# Redesigning an antibody against a DUF3788 family protein

The surface this antibody Fv covered on its target, a DUF3788 family protein, was mostly helical, with acidic side chains flanking a patch rich in alanine and other nonpolar residues. Every structure and outcome here was computed, and no binding was measured.

Target sequence: MAISAFDDRSKQPTEEYLKATLGSAYALWTDLQNQIALTYSASPEWGYASKKSGWGMRMRAEKGKRVVLYMTPCKDYFIASFALGEKAVEALHESDLPASVLEIIDSAQKYVEGRAVRLEVRSAADVSSVVKIAAAKMAN

Starting design: VH: QVQLVQSGAEVKKPGASVKVSCKASGYNFNMFLIHWVRQAPGQGLEWMGYIYPGKGETKYNEKFKGKATMTSDTSASTAYMELSSLRSDDTAVYYCARSFLAVYTLDYWGQGTTVTVSS VL: DIVMTQSPSTLSASVGDRVTITCKASQSIFYYLAWYQQKPGKAPKLLISDATTLKSGVPSRFSGSGSGTEFTLTISSLQPDDFATYFCQQYRSLPLTFGQGTKLEIK

Modelled complex:
């Protein structure tokens, strides 16, 4: 099974199917998407990454064409993903993020493009954490 | 302990300018925004803009463009706001406050600087 | 600009009372709302972020609720230290905007 609930390369997710799949998490998804779009003048881009990953949404900022985050729809939740540079990680240790979130960031696998941080989003508190991580990424 | 300490009260005549300072301590100055907020006598709070000392970037409330200039000195962990062409309706208390980048809650505030403009 | 409207403008209450202050946004701000307490001659103090989350050190008698366009600050049992002016602030978008304030007076 792909990480995304949408694993058919030939079928980009429709808003109708996205809402049905995300269930109660759909409100969190749309609020986060709108907040990121507003704050960073970011545009959504659907993409199919691989058979393992499936379909996800990339939010790309107008300034510098930087990817703010990836949002991967799952059944009744979604995953917010970031490639974080070390300056962003340093900034997040100055923030009021929950210790559990900081531990996820600190233990994340390092790659050439940064740390691969993934957070499940199931509540407004999770969205708040994602917004803080996006702020640190885009400031650095 | 996070602390923002502002410069002292100022009395100015119309047409003059004033520069208010905000010295930060107890945290990494380059990792937070410094906002400026004014409160006219007997009135509410009005956001003026911010500076990000880490990159020298500023964002102004359109209302205060041309009136306020925000700068910082990272080596002194100090933010500044200069008000130009002062008028009597610029009389207010001016606060600095910090936020974690674009998460714009203002978690620590300076004690305020009273600027009085009178002829 | 997002307009924040508080009610009431002034509230008289006694120690031990449960008091409620309301803040209305001119458009949805989801949960991007903060509450501040300001005592005379002092800077505002952050009480609540994200509509409901108490800042460390804030007494548990304070609580926030709401989302979208309507928000409430509640003090469950008023104490002498709570007489102050309270402001809401939206941070969904720039410019940041504050409610006009609610002055809480002792009766």
């Amino acid at each position: 099974m792909a990480i995304s609930a949408f694993d058919d390369r030939s079928k980009q997710p429709t808003e109708e199917y996205l809402k049905a799949t995300l269930g109660s998490a759909y409100a969190l998804w749309t609020d986060l998407q709108n907040q990121i779009a507003l704050t960073y003048s970011a545009s959504p881009e659907w993409g199919y990454a691989s058979k393992k990953s499936g379909w996800g949404m990339r939010m790309r900022a107008e300034k510098g064409k930087r990817v703010v985050l990836y949002m991967t729809p799952c059944k009744d939740y979604f995953i917010a993903s970031f490639a974080l540079g070390e300056k962003a990680v340093e900034a997040l240790h100055e923030s009021d993020l929950p210790a559990s979130v900081l531990e996820i960031i600190d233990s994340a696998q390092k790659y050439v493009e940064g740390r691969a941080v993934r957070l499940e989003v199931r509540s407004a508190a999770d969205v708040s954490s994602v917004v803080k991580i996006a702020a640190a990424k885009m400031a650095n | 302990q996070v602390q923002l300490v502002q410069s002292g009260a100022e009395v100015k005549k119309p047409g003059a300018s004033v520069k208010v300072s905000c010295k930060a301590s107890g945290y990494n100055f380059n990792m937070f925004l410094i906002h400026w907020v004014r409160q006219a006598p007997g009135q509410g709070l009005e956001w003026m803009g911010y500076i990000y000392p880490g990159k020298g970037e500023t964002k102004y409330n359109e209302k205060f463009k041309g009136k306020a200039t925000m700068t910082s000195d990272t080596s002194a962990s100090t933010a500044y706001m200069e008000l130009s062409s002062l008028r009597s309706d610029d009389t207010a208390v001016y606060y600095c406050a910090r936020s974690f980048l674009a998460v714009y809650t203002l978690d620590y505030w300076g004690q305020g600087t009273t600027v009085t403009v009178s002829s | 600009d997002i307009v924040m409207t508080q009610s009431p403008s002034t509230l008289s209450a006694s120690v031990g009372d449960r008091v409620t202050i309301t803040c209305k946004a001119s458009q949805s701000i989801f949960y991007y709302l903060a509450w501040y307490q300001q005592k005379p001659g002092k800077a505002p103090k952050l009480l609540i972020s994200d509509a409901t989350t108490l800042k460390s050190g804030v007494p548990s008698r304070f609580s926030g609720s709401g989302s979208g366009t309507e928000f409430t600050l509640t003090i469950s049992s008023l104490q002498p230290d709570d007489f102050a002016t309270y402001f809401c602030q939206q941070y969904r978008s720039l410019p940041l905007t504050f409610g006009q304030g609610t002055k809480l007076e002792i009766k």

Numbering runs sequentially along each chain. Antibody residues are marked heavy or light, and the rest belong to the target.

In the starting model, the third heavy loop lay across the nonpolar patch, the first heavy loop met target E90, A91 and E94, and the light chain covered the region around target D31 and Q35. A script chose the replacements, making each on the best design so far.

## Heavy chain: K to D at position 55

With K to D at heavy position 55, the antibody was predicted to bind far worse. The lysine, in the second heavy loop, had made a hydrogen bond to the backbone of target A139. Aspartate is shorter, oppositely charged and unable to donate that bond. This may explain the drop, but the mutant could not be placed reliably on the target. Lysine stayed.

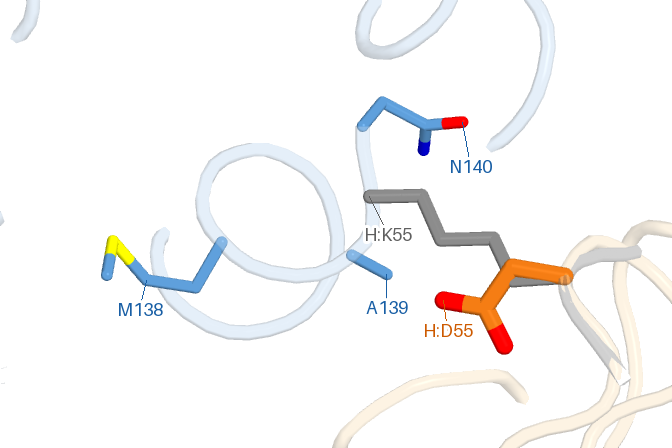
K (gray) to D (orange) at heavy position 55, overlaid on the earlier design's pose, with target M138, A139 and N140 in blue. Throughout, dashed lines are the polar contacts of just the one model drawn; the text follows the consensus of the predictions, so the two can differ.

## Heavy chain: A to G at position 102

Predicted binding was also far worse after A to G at heavy position 102. This third-loop alanine had only grazed target T39, Y40 and A135, and the mutant's placement was too uncertain to assign contacts. Such light contact hardly explains so large a loss, though glycine's flexibility may have unsettled the loop. The replacement was dropped.

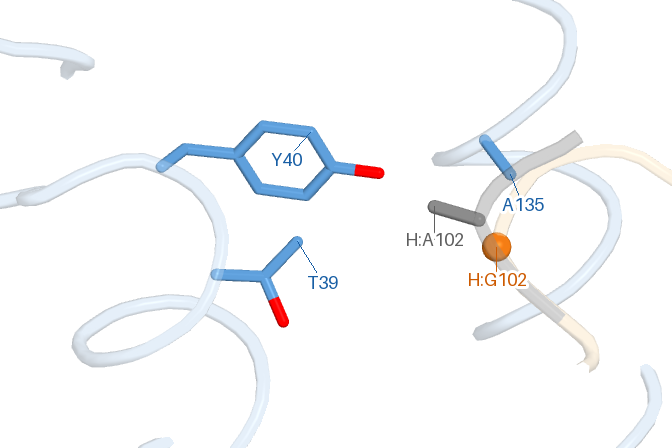
A to G at heavy position 102, with target T39, Y40 and A135.

## Light chain: Y to R at position 32

The mutant with Y to R at light position 32 was predicted to bind far better and became the best design so far. Tyrosine, in the first light loop, had hydrogen bonded to target D31 and rested against Q35. Arginine kept the Q35 contact and formed a salt bridge with D31. Answering that carboxylate with a positive charge in place of a neutral hydroxyl probably accounted for the gain.

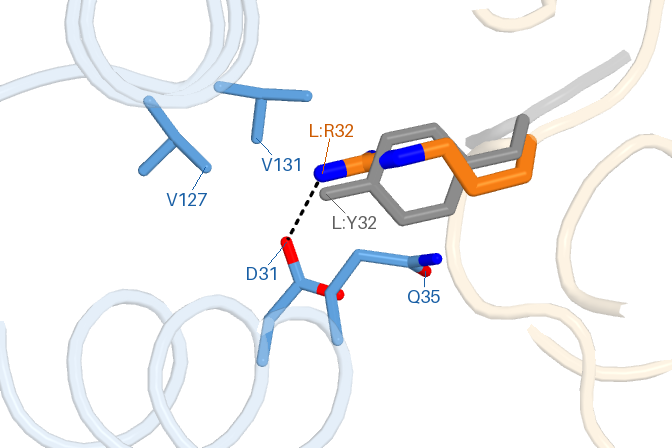
Y to R at light position 32, with target D31, Q35, V127 and V131.

## Light chain: K to R at position 55

Changing K to R at light position 55 left predicted binding about the same. Neither side chain made lasting contact with the target from this spot in the second light loop, and both are positive. Lysine was retained.

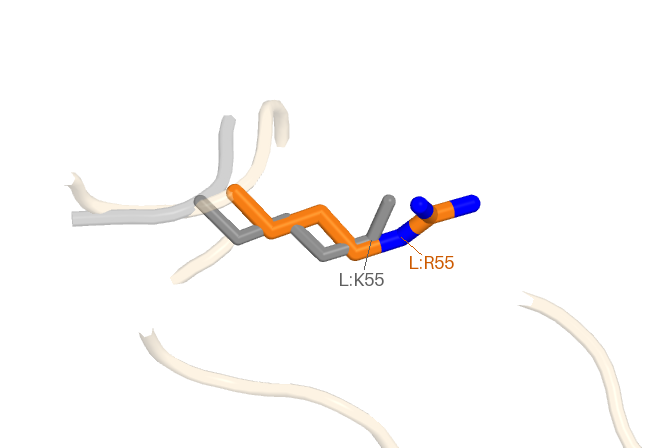
K to R at light position 55, with no target residue near enough to draw.

## Light chain: R to L at position 32

After R to L at light position 32, the antibody was predicted to bind worse. Leucine still touched target Q35 but could not form the salt bridge with D31. Nearby, light R92 lost its own salt bridge to D31 and its backbone hydrogen bond to Q35, and light Y31 lost contact with target A124. Light F30 gained contact with target N34, but nonpolar packing was apparently a poor substitute for charge pairing here. Arginine stayed.

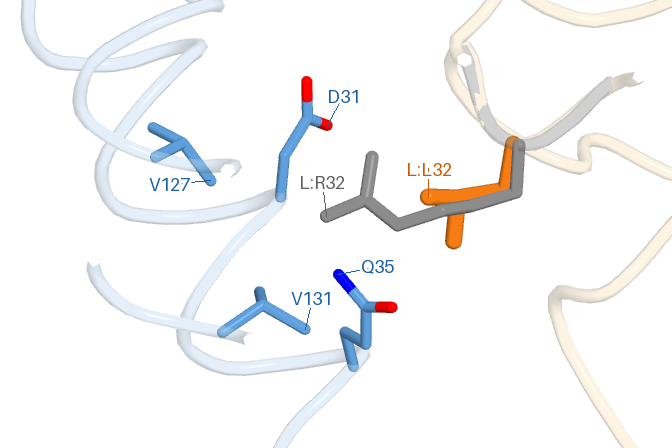
R to L at light position 32, with target D31, Q35, V127 and V131.

## Heavy chain: F to Y at position 32

Worse binding was predicted for F to Y at heavy position 32. The phenylalanine, in the first heavy loop, had leaned against target E94. Tyrosine did the same and added a hydrogen bond to that residue's backbone, so the contacts do not explain the decline. One possibility is that stripping water from the hydroxyl cost more than the bond returned. Phenylalanine was kept.

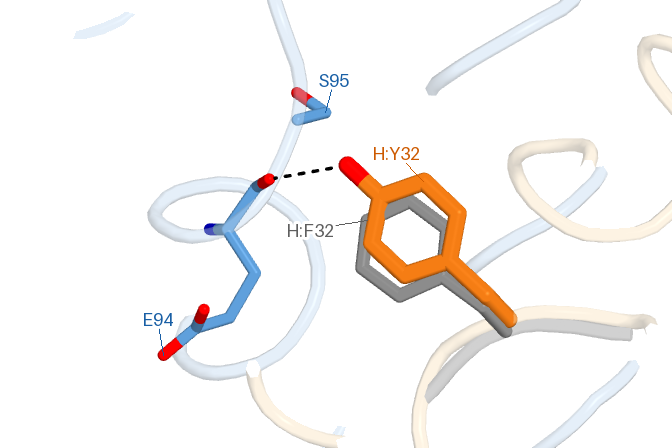
F to Y at heavy position 32, with target E94 and S95.

## Heavy chain: M to H at position 31

One residue away, M to H at heavy position 31 gave a mutant predicted to bind better, and it was carried forward. Methionine had lain against target E90, A91 and E94. Histidine preserved the packing with E90 and A91 while hydrogen bonding to E94, which suggests that a compact polar ring suited this acidic edge. Heavy Y52 also gained a hydrogen bond to the backbone of target A139.

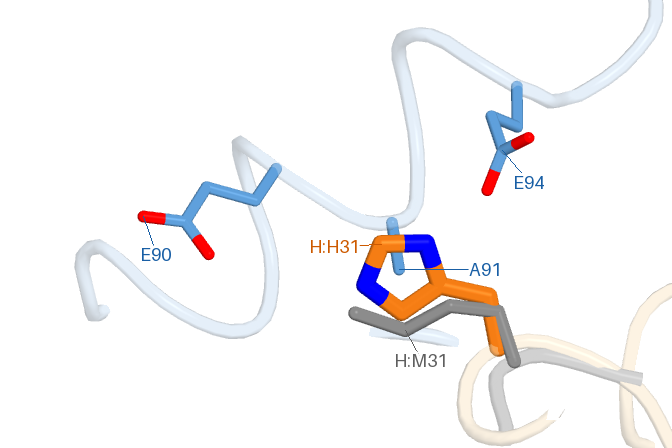
M to H at heavy position 31, with target E90, A91 and E94.

## Light chain: K to R at position 55, alongside heavy H31

On the updated design, K to R at light position 55 again made little difference to predicted binding and was not kept. Neither residue engaged the target consistently. The new hydrogen bond from heavy Y52 to target A139 disappeared, hinting that it had contributed little.

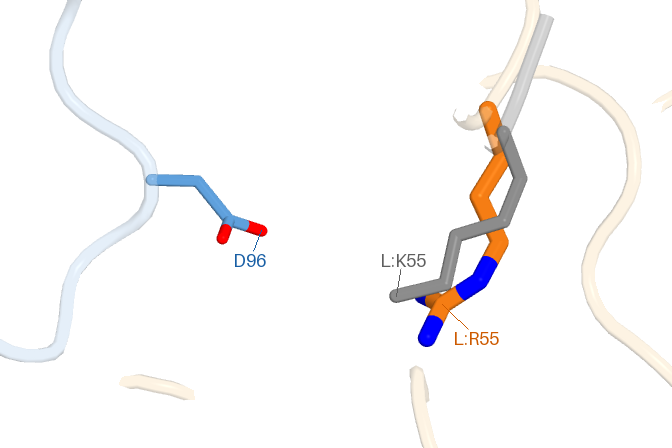
K to R at light position 55, with target D96.

## Heavy chain: N to Y at position 28

The mutant with N to Y at heavy position 28 was predicted to bind about as well as the best design so far. This first-loop position hydrogen bonded to target E94 through its own backbone, which both residues could do. Light Y31 picked up a hydrogen bond to the backbone of target A124 and contact with V127, without evident benefit. Asparagine remained.

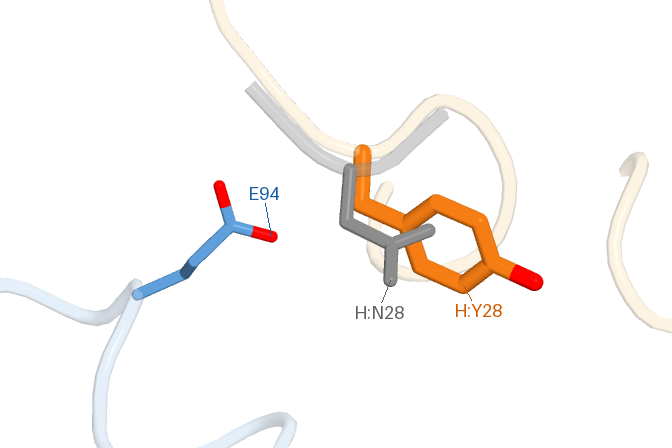
N to Y at heavy position 28, with target E94.

## Heavy chain: H to W at position 31

Changing H to W at heavy position 31 made predicted binding worse. Tryptophan rested against target A91 and E94, but gave up histidine's hydrogen bond to E94 and its contact with E90. Heavy Y52 also lost its bond to the target A139 backbone. With methionine and tryptophan both trailing histidine, a well-placed bond to E94 seemed to matter more than bulk. Histidine stayed.

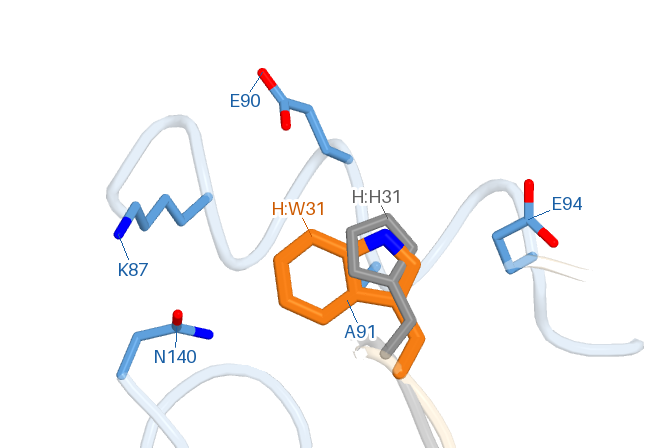
H to W at heavy position 31, with target residues including E90, A91 and E94.

## Heavy chain: T to N at position 105

Better binding was predicted for T to N at heavy position 105, making this mutant the best design so far. Neither residue held a stable contact with the target. In the same third loop, heavy V103 gained contact with target V131, while light R92 stopped packing against target Q35. Asparagine may have adjusted the loop's shape, but the contacts leave the cause unclear.

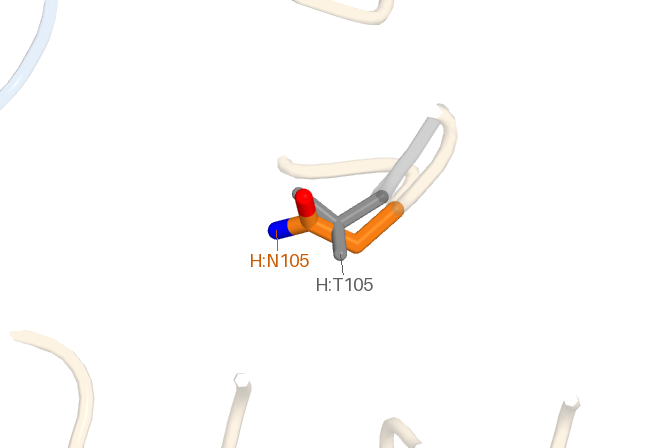
T to N at heavy position 105, with no target residue near enough to draw.

## Light chain: F to I at position 30

With F to I at light position 30, the antibody was predicted to bind worse. Phenylalanine had reached both target L28 and D31, whereas isoleucine reached only D31. Light R32 lost its salt bridge to D31 and a hydrogen bond to Q35, and heavy V103 lost contact with target V131. The ring may have helped position the first light loop for its polar contacts. Phenylalanine was retained.

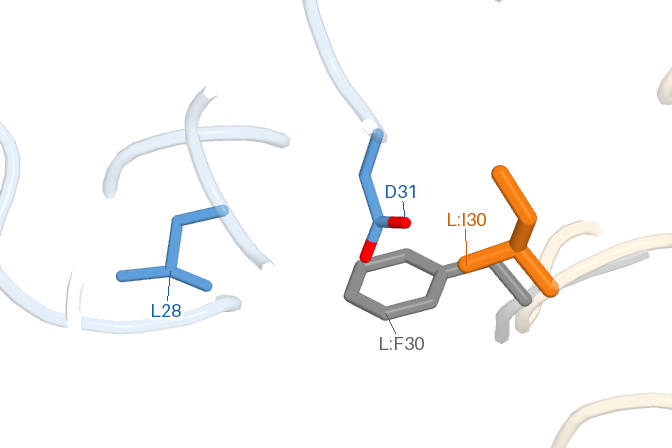
F to I at light position 30, with target L28 and D31.

## Heavy chain: Y to N at position 52

Predicted binding was roughly unchanged by Y to N at heavy position 52. Tyrosine, in the second heavy loop, had sat against target A139, which the smaller asparagine only brushed. Heavy K55 traded its hydrogen bond to the A139 backbone for simple packing. Losing that bond was therefore tolerated, suggesting that the earlier aspartate at heavy position 55 had done additional harm, perhaps through its charge. Tyrosine stayed.

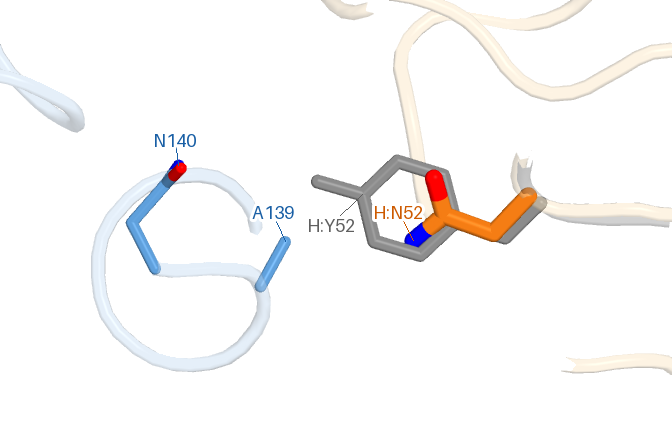
Y to N at heavy position 52, with target A139 and N140.

## Heavy chain: Y to F at position 52

The mutant with Y to F at heavy position 52 was likewise predicted to bind about the same and was set aside. Both rings lay against target A139, so the hydroxyl appeared dispensable.

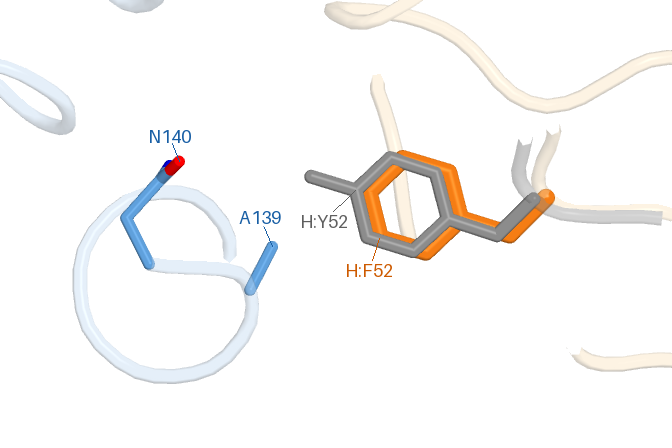
Y to F at heavy position 52, with target A139 and N140.

## Heavy chain: N to Y at position 28, alongside heavy N105

Repeating N to Y at heavy position 28 brought no clear change in predicted binding. Its backbone hydrogen bond to target E94 persisted with either side chain, and asparagine was kept.

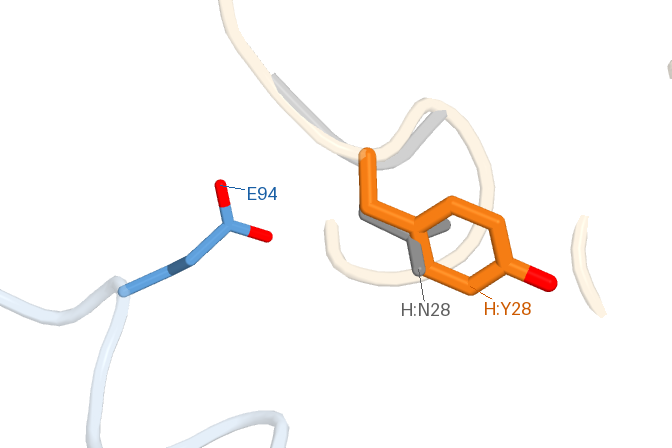
N to Y at heavy position 28, with target E94.

## The resulting design

The best design overall combined Y to R at light position 32, M to H at heavy position 31 and T to N at heavy position 105. It was predicted to bind far better than the start, with a confidently modelled interface.

Final design: VH: QVQLVQSGAEVKKPGASVKVSCKASGYNFNHFLIHWVRQAPGQGLEWMGYIYPGKGETKYNEKFKGKATMTSDTSASTAYMELSSLRSDDTAVYYCARSFLAVYNLDYWGQGTTVTVSS VL: DIVMTQSPSTLSASVGDRVTITCKASQSIFYRLAWYQQKPGKAPKLLISDATTLKSGVPSRFSGSGSGTEFTLTISSLQPDDFATYFCQQYRSLPLTFGQGTKLEIK

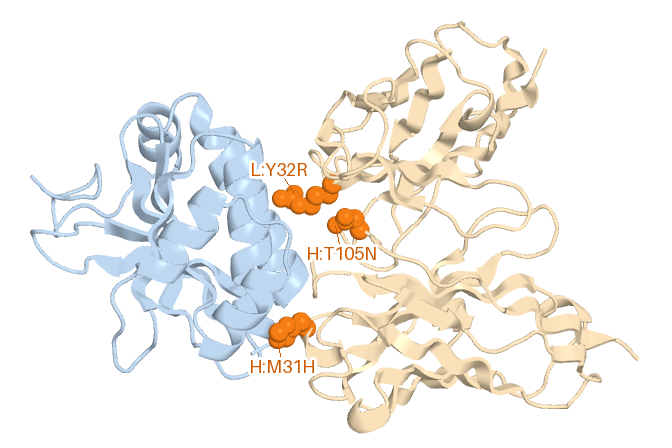
The whole final complex, with the target in pale blue, the antibody in pale orange and the replaced side chains as orange spheres.

## What this target wants from a binder

The predictions favored polar partners for the target's acidic residues: a positive arginine at light 32 for target D31, and a compact, hydrogen-bonding histidine at heavy 31 for target E94. Phenylalanine was preferred near each, at light 30 and heavy 32.

Between these sites, hydrophobic heavy F100, L101 and V103 covered a patch including target L92, V131, A135 and A136, though no alternatives were tested. In that loop, the predictions favored alanine over glycine at heavy 102 and asparagine over threonine at heavy 105, despite little or no direct contact. Heavy 28, heavy 52 and light 55 tolerated the replacements tried.

The predictions argued most strongly against aspartate in place of heavy K55 and glycine at heavy 102. They also disfavored leucine at light 32, isoleucine at light 30, tryptophan at heavy 31 and tyrosine at heavy 32, where even an added hydrogen bond came with worse predicted binding.